User: The target is a bacterial polymerase beta nucleotidyltransferase domain-containing protein.

Target sequence: MVIMENVHQKIDTMVKRIVSEFHPLKIILFGSHACGSANFDSDVDLLIVMDTKGSKRKQAAKIDASLADRDIPLDLIVVTPQEFEQYQDIAGHILYPAVRQGRVLYENSA

Starting nanobody: QVQLVESGGGLVQAEGSLRLSCLVSGDIGSIYTMGWYRQAPGKQREFVARINFVDRINYADSVRGRFTISKDNSKKTLYLQMGSLQPEDTAVYYCRLRNYYDYWGQGTQVTVSS

Predicted structure:
């Protein structure tokens, strides 16, 4: 029986697909998987920093749909670079812990 | 400001059913996940069920097939229909909403007697 403890490989696969299709500026893993407190049922929490010209909802829905074949729970948050800079120091906003306790999985060096 | 208020908990015999409700107030925006979590005495809080803004649903393995999450946007209410209840389902059940902020309700007690 194959052991199903390959969550990091699943995360890496999802990140590569997001980068290839949507060209984000940064992807941060946050929440329990970033802090080492994840259990079997924990969400993968991804913060995606990218420019959006239109609706962030539509952009998030496109990313969610592109990963519909996933077999792991995924929680997506999309922010613009301006929002990322503006809100990362605001206590209560999810960016606050994401920047301090998260793991940068991708960053465009452009 | 978002607020979450759970209701519908109580005492029920094993194999019984309950429906929990979570009334949501405030502007939750357009990207979010809502869900139910539970905490039994002496245990860590655990995931039960979630539904996101495009209606993608996930369940914990321990409740799949017995519990159903749903929402009614017109009533701004999240539901958890719990069937085939067992004593190990006894816990405080919490409603959660995550958008750019993380909101939790106060919880509602569910007690399943044998």
């Amino acid at each position: 029986m194959v052991i199903m403890e390959n969550v990091h490989q699943k995360i890496d696969t999802m990140v590569k697909r997001i980068v290839s299709e949507f060209h984000p500026l940064k992807i941060i893993l946050f929440g329990s998987h970033a802090c080492g407190s994840a259990n079997f049922d924990s969400d993968v929490d991804l913060l995606i920093v990218m420019d959006t010209k239109g609706s962030k909802r539509k952009q998030a829905a496109k990313i969610d749909a592109s990963l519909a074949d996933r077999d792991i729970p995924l929680d997506l948050i999309v922010v613009t670079p301006q929002e990322f800079e503006q809100y990362q120091d605001i206590a209560g906003h999810i960016l606050y812990p994401a920047v301090r306790q998260g793991r940068v999985l991708y960053e465009n060096s452009a | 400001q978002v607020q979450l208020v759970e209701s519908g908990g109580g005492l029920v015999q094993a194999e019984g059913s309950l429906r929990l409700s979570c009334l949501v107030s405030g502007d939750i925006g357009s990207i979010y996940t809502m869900g139910w979590y539970r905490q039994a005495p002496g245990k860590q809080r655990e995931f039960v069920a979630r539904i996101n803004f495009v209606d993608r649903i996930n369940y914990a393995d321990s409740v799949r097939g017995r519990f159903t999450i749903s929402k009614d946007n017109s009533k701004k209410t999240l539901y958890l229909q719990m069937g085939s209840l067992q004593p190990e389902d006894t816990a405080v059940y919490y409603c959660r909403l995550r958008n750019y902020y993380d909101y939790w309700g106060q919880g509602t007690q569910v007690t399943v007697s044998s």

All structures and binding outcomes here are predictions from modelled complexes, not measurements.

What happens if the binder gets F to K at position 53 and N to V at position 99?

Reply: The mutant is much less likely to bind, by the model. In CDR2, F53 lies against target R57, A60 and A61, while N99 in CDR3 only grazes target I77 and I94. The mutant has no reliable pose. A lysine may be unwelcome beside the target's positive R57, but the two effects cannot be separated.

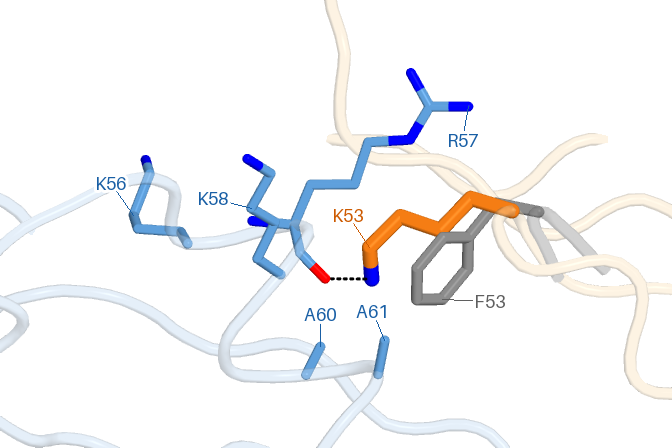
F to K at position 53 near target R57, A60 and A61, with the old side chain gray, the new one orange and target residues blue. Here and below, any dashes link polar atoms that lie close in one sampled model; the text follows the consensus of the predictions, so the two can differ.

User: What about F to I at position 53 with R to Y at position 56?

Reply: The modelled interaction gets much weaker. Isoleucine keeps position 53 hydrophobic but lacks the flat ring, and tyrosine cannot reproduce the salt bridge from binder R56 to target D64. Either loss could matter, and no dependable placement emerges.

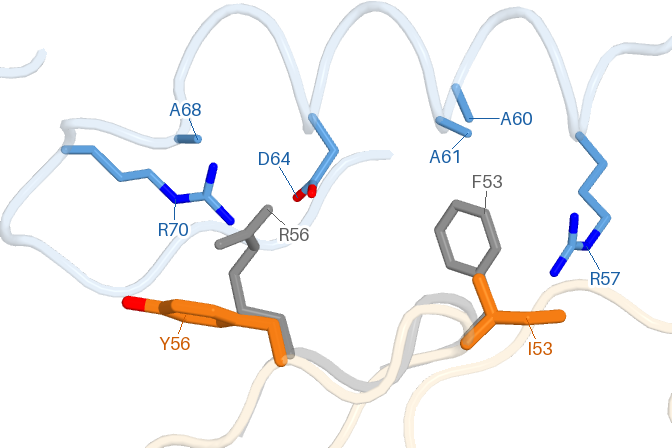
F to I at position 53 and R to Y at position 56, overlaid on the earlier pose near target R57, A61, D64 and R70.

User: And T to D at position 33 with V to T at position 54?

Reply: The modelled interface deteriorates sharply. Binder T33 hydrogen bonds to target D75, and V54 touches target A61. The new pose is uncertain, but aspartate would plausibly repel D75, and threonine adds polarity to a nonpolar contact.

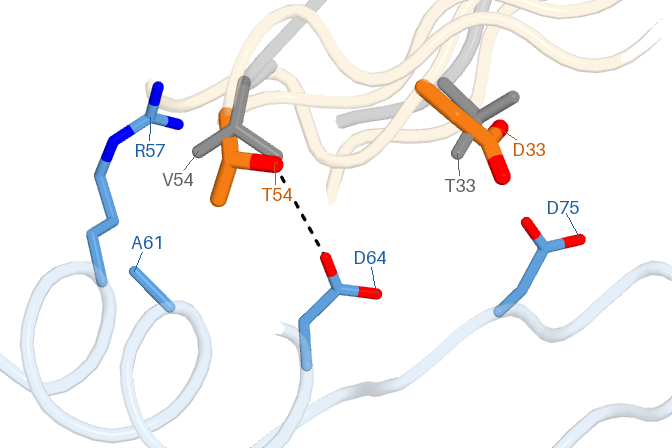
T to D at position 33 and V to T at position 54, with target R57, A61, D64 and D75.

User: How does R to P at position 50 fare with R to D at position 98?

Reply: Binding becomes far less likely, by the model. Binder R50 forms a salt bridge with target D43, and R98 with target D45 and D75. The mutant sits differently, with P50 making no lasting contact and D98 pairing with target R103. It probably no longer complements the acidic patch.

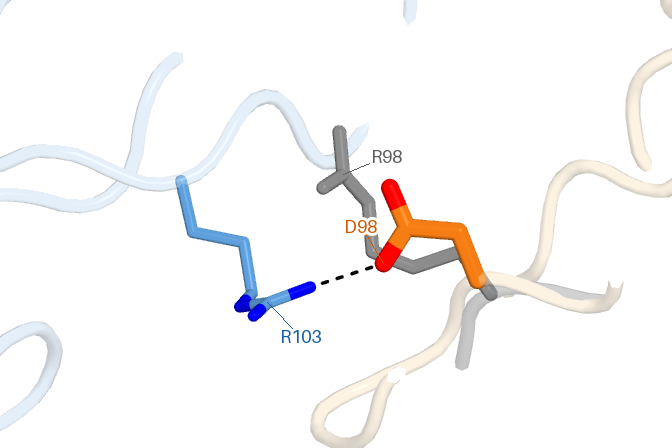
R to D at position 98 beside target R103, with the old binder overlaid on the new pose.

User: What of T to S at position 33 and I to T at position 57?

Reply: The modelled interaction gets weaker. Serine keeps the hydrogen bond to target D75, and binder position 57 has no stable contact either way. Nearby, Y32 gains target I77, but S30 loses its backbone bond to target R57, and I31 leaves target K56 and R57. Which replacement causes this is unclear.

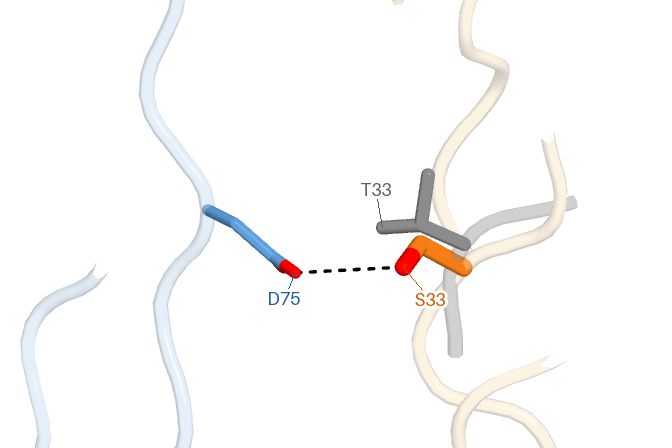
T to S at position 33 beside target D75.

User: Suppose we take R to F at position 50 and Y to F at position 100?

Reply: The model makes this mutant much less likely to bind. Binder Y100 rests on target I77, V79 and H93 and hydrogen bonds to target K56 and the V78 backbone. With its hydroxyl and the R50 salt bridge both gone, the binder relocates: F50 meets target E107, and F100 lies among target H8, I11 and their neighbours.

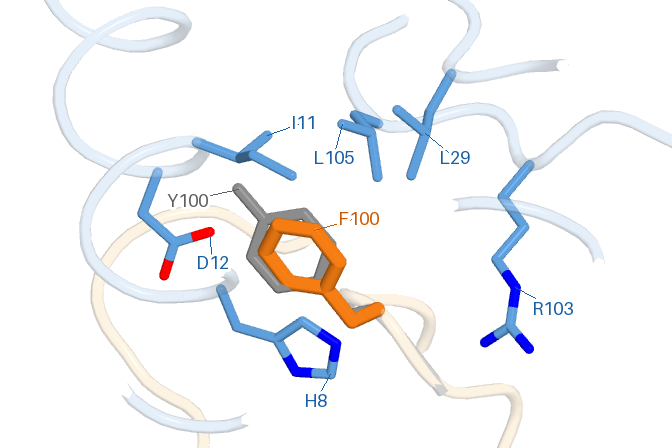
Y to F at position 100 near target H8, I11, L29 and L105, with the old binder overlaid on the new pose.

User: What do R to S at position 50 and F to N at position 53 do?

Reply: They greatly weaken the modelled interaction. Smaller polar residues replace both the charge facing target D43 and the ring covering target R57, A60 and A61. No trustworthy pose results, perhaps because two separate footholds are disturbed.

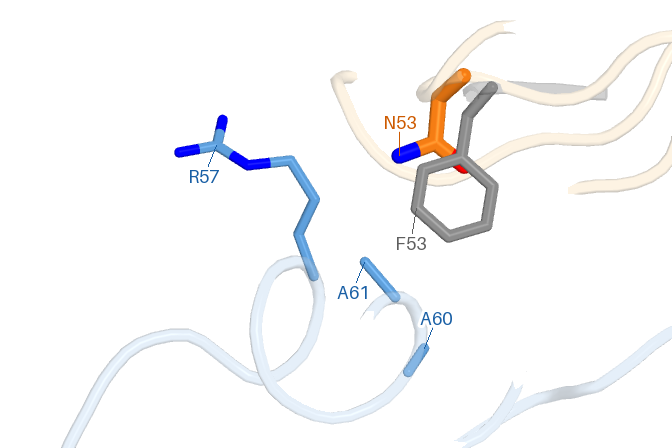
F to N at position 53 near target R57, A60 and A61.

User: And N to P at position 58 with Y to W at position 100?

Reply: The modelled interface deteriorates badly, so the starting nanobody remains the best design so far. Binder N58 touches target P73, and proline may distort its strand. Tryptophan is bulkier than Y100 and lacks its hydroxyl. Without a reliable mutant pose, both explanations are tentative.

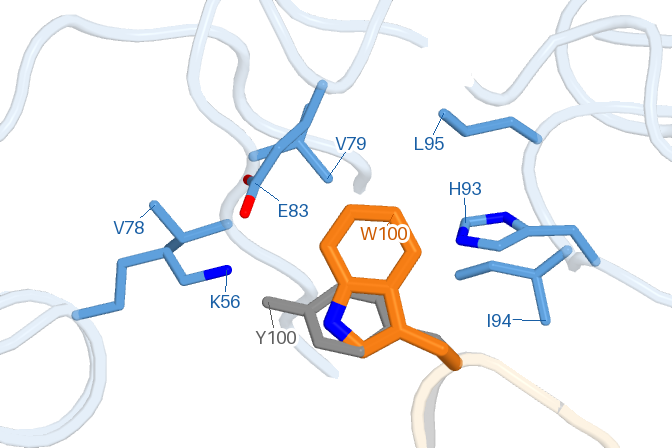
Y to W at position 100, overlaid on the earlier pose near target K56, V78, V79 and H93.

User: How about S to D at position 30 with I to V at position 31?

Reply: The modelled interface improves, making this the best design so far. D30 keeps serine's packing and backbone hydrogen bond with target R57. The shorter V31 still touches target R57 and A60 but no longer K56. A negative charge may suit this basic stretch of helix, though no new salt bridge appears. Both replacements carry forward.

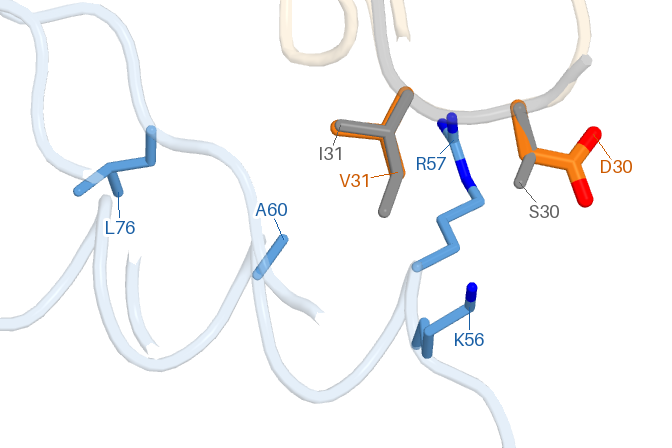
S to D at position 30 and I to V at position 31, with target K56, R57 and A60.

User: On that design, what follows from Y to I at position 32 and N to D at position 58?

Reply: This mutant is more likely to bind, by the model, and both replacements stay. Y32 has no lasting contact, whereas I32 reaches target I77, a hydrophobic pairing that may help. D58 touches target P73 just as asparagine does. Elsewhere, binder F47 gains target P73, and R56 bonds to the target A68 backbone. The backbone bond to target R57 passes from D30 to V31, which loses its own packing.

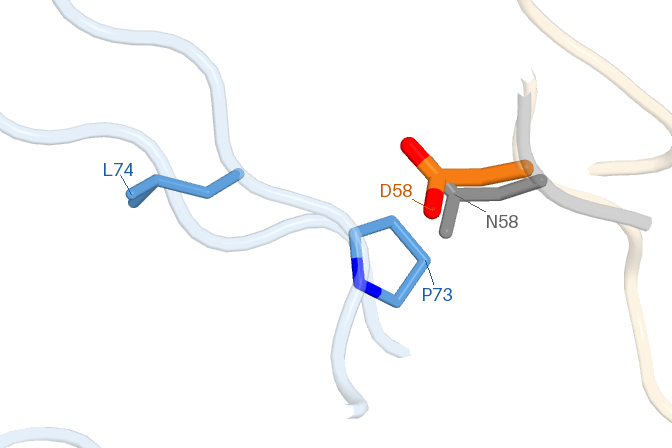
N to D at position 58 near target P73 and L74.

User: What about R to W at position 50 and Y to I at position 100?

Reply: The modelled interaction is much weaker than in the best design so far. W50 trades salt bridges with target D43 and D75 for packing in the same area. I100 keeps target H93 and the backbone bond to target I94, but loses tyrosine's contacts with target K56, I77, V78 and V79. Binder T33 also lets go of target D75.

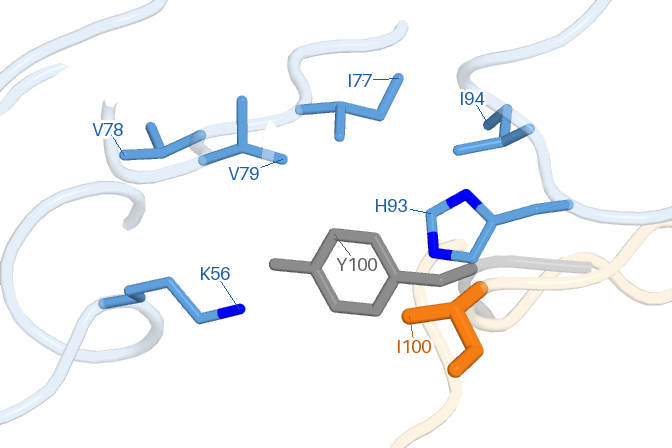
Y to I at position 100 among target K56, I77, V78, V79, H93 and I94.

User: And F to E at position 53 with Y to H at position 100?

Reply: By the model, binding is far less likely. E53 still touches target R57 but leaves A60 and A61, which presumably prefer a nonpolar partner. H100 retains only target H93 and I94, suggesting it lacks tyrosine's reach. A new salt bridge from binder D58 to target R70 does not compensate.

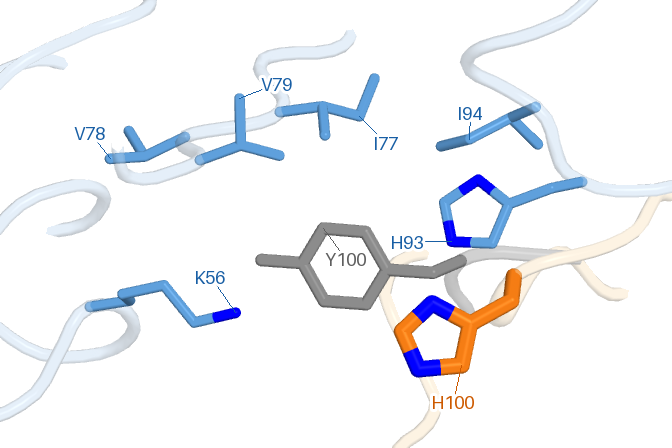
Y to H at position 100 among target K56, I77, V78, V79, H93 and I94.

User: What comes of R to Y at position 56 and R to S at position 98?

Reply: The modelled interface deteriorates greatly. Y56 preserves much of arginine's contact with target A68 and R70. S98, however, gives up the salt bridges to target D45 and D75 and merely brushes target I94, while binder R50 loses its own bridge to D75. Leaving those acids unpaired is a likely cost.

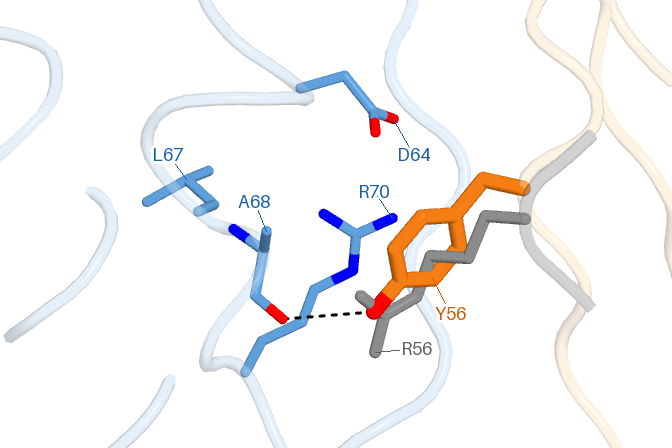
R to Y at position 56 near target D64, L67, A68 and R70.

User: How do T to S at position 33 and R to F at position 50 work together?

Reply: The modelled interaction gets stronger, and this becomes the best design so far. S33 keeps the hydrogen bond to target D75. F50 exchanges arginine's salt bridges for packing across target D43, P73, L74 and D75. Binder R96 now pairs with D75, perhaps covering for the lost charge, and S62 bonds to target D41. Each replacement also appears in an earlier, less favorable mutant, so partners and background seem to matter.

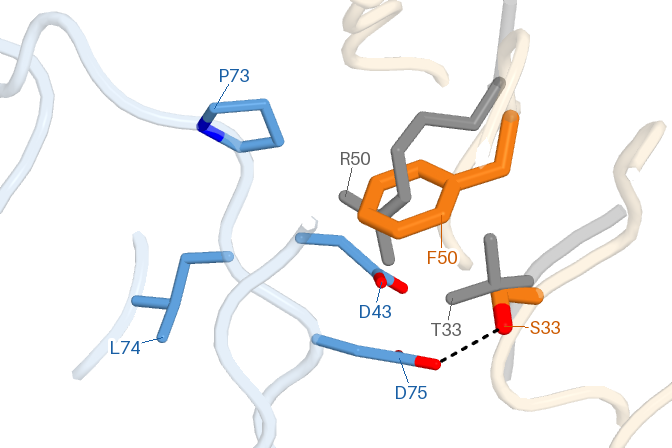
T to S at position 33 and R to F at position 50, with target D43, P73, L74 and D75.

User: From there, what about R to E at position 56 and Y to R at position 101?

Reply: That mutant is much less likely to bind, by the model. R56 hydrogen bonds to the backbone of target A68 and R70, and Y101 lies against target G92 and H93. No clear pose emerges. Glutamate might seem a match for R70, but it cannot donate arginine's hydrogen bonds, and position 101 also loses its ring.

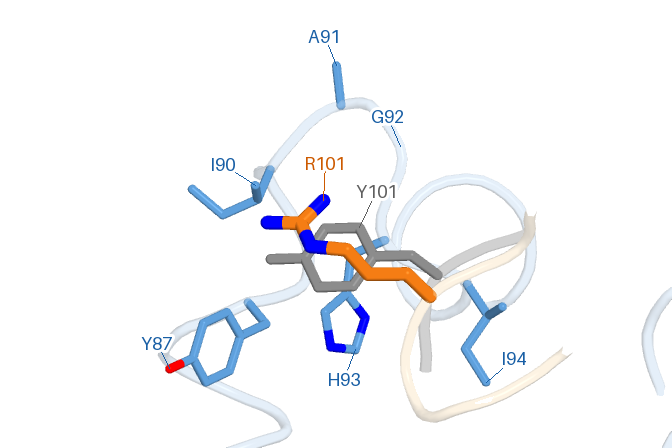
Y to R at position 101, overlaid on the earlier pose near target G92, H93 and I94.

User: And F to W at position 50 with Y to M at position 100?

Reply: The modelled interaction weakens. W50 stays against target P73 and L74 and hydrogen bonds to D75, but leaves D43. M100 holds target I77, H93 and I94 while losing V79 and the V78 backbone bond. Methionine appears to replace only part of what tyrosine offers.

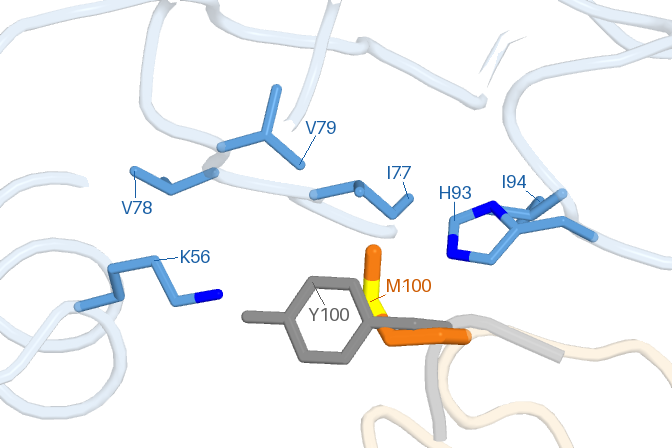
Y to M at position 100 among target I77, V78, V79, H93 and I94.

User: What happens with N to D at position 52 and Y to F at position 100?

Reply: The modelled interface deteriorates severely. Binder N52 hydrogen bonds to target D64, which an aspartate would probably repel. Phenylalanine lacks the hydroxyl that presumably bonds to the target V78 backbone. Both replacements nearly preserve shape, yet the mutant cannot be placed reliably.

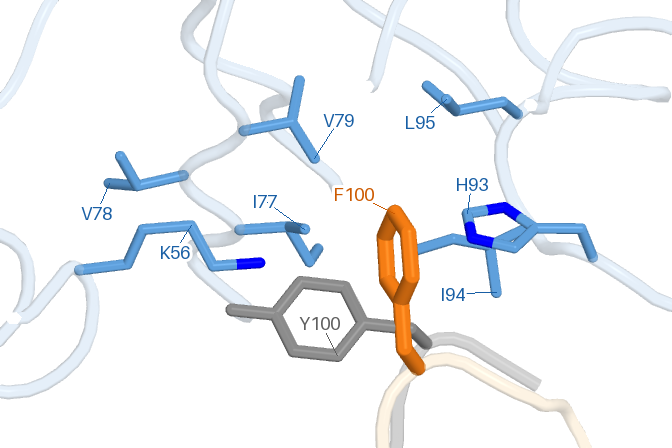
Y to F at position 100, overlaid on the earlier pose near target I77, V78, V79 and H93.

User: How about V to D at position 31 with R to S at position 56?

Reply: Binding is far less likely, according to the model. D31 swaps a backbone bond to target R57 for a salt bridge, and S56 bonds to target D64 instead of the A68 and R70 backbone. Meanwhile, binder I32 leaves target I77, and F53 leaves target A60 and A61. The new polar contacts apparently cannot offset these losses.

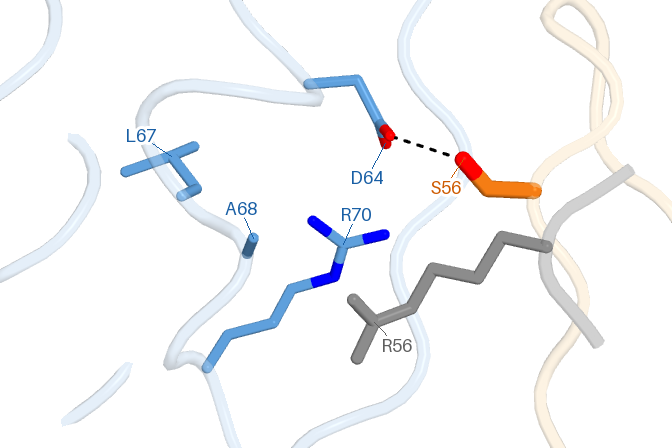
R to S at position 56 near target D64, L67, A68 and R70.

User: And F to M at position 50 with R to W at position 56?

Reply: The modelled interaction gets much weaker. Flexible methionine replaces the ring lying on target P73 and L74, and tryptophan probably cannot mimic arginine's bonds to the target A68 and R70 backbone. The pose is too uncertain to say more.

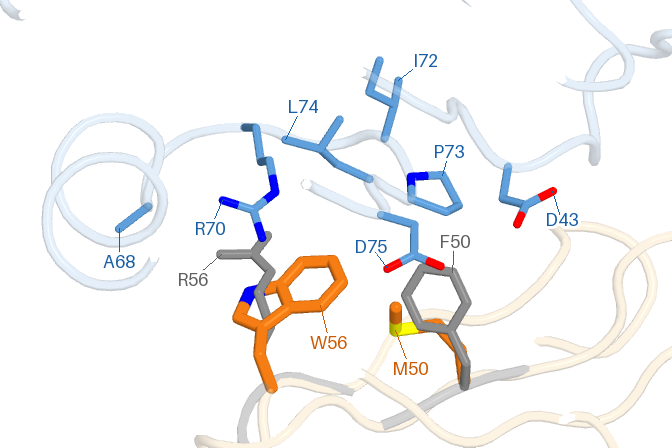
F to M at position 50 and R to W at position 56, overlaid on the earlier pose near target A68, R70, P73 and L74.

User: Which design is best overall?

Reply: It is the one carrying D30, V31, I32, S33, F50 and D58, which is far more likely to bind than the starting nanobody, by the model.

Final sequence: QVQLVESGGGLVQAEGSLRLSCLVSGDIGDVISMGWYRQAPGKQREFVAFINFVDRIDYADSVRGRFTISKDNSKKTLYLQMGSLQPEDTAVYYCRLRNYYDYWGQGTQVTVSS

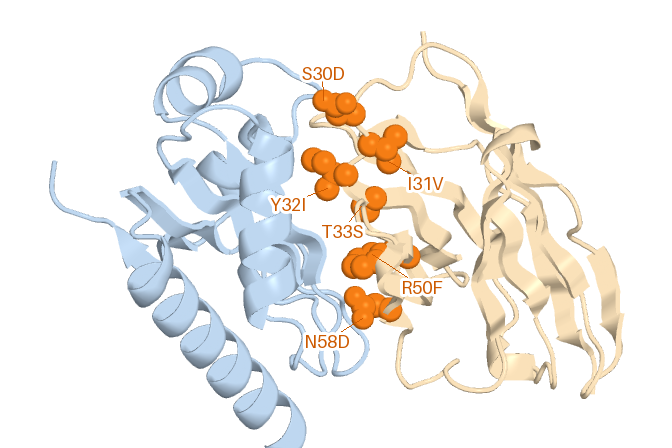
The final complex, with the target pale blue, the binder pale orange and side chains that differ from the start as orange spheres.

User: What does this target want from a binder?

Reply: The predictions favor positive charges and hydrogen bond donors facing the target's acids. Binder R98 pairs with target D45 and D75, R96 and the small hydroxyl of S33 also engage D75, and neutral N52 bonds to target D64. Binder R56 supplies a long donor for the target backbone at A68 and R70.

They also favor aromatic packing: F50 over target P73 and L74, F53 on the helix at target A60 and A61, and Y101 against target G92 and H93. Y100 both packs and bonds to the target V78 backbone, and every mutant replacing it fares worse. In CDR1, the preferred combination is acidic D30, small V31 and hydrophobic I32, which reaches target I77.

Because the replacements come in pairs, each individual preference is an inference. With that limit, the predictions argue against acids at binder positions 33, 52 and 98, against removing the ring at 53 or the arginines at 56 and 98, and against even close substitutes for Y100.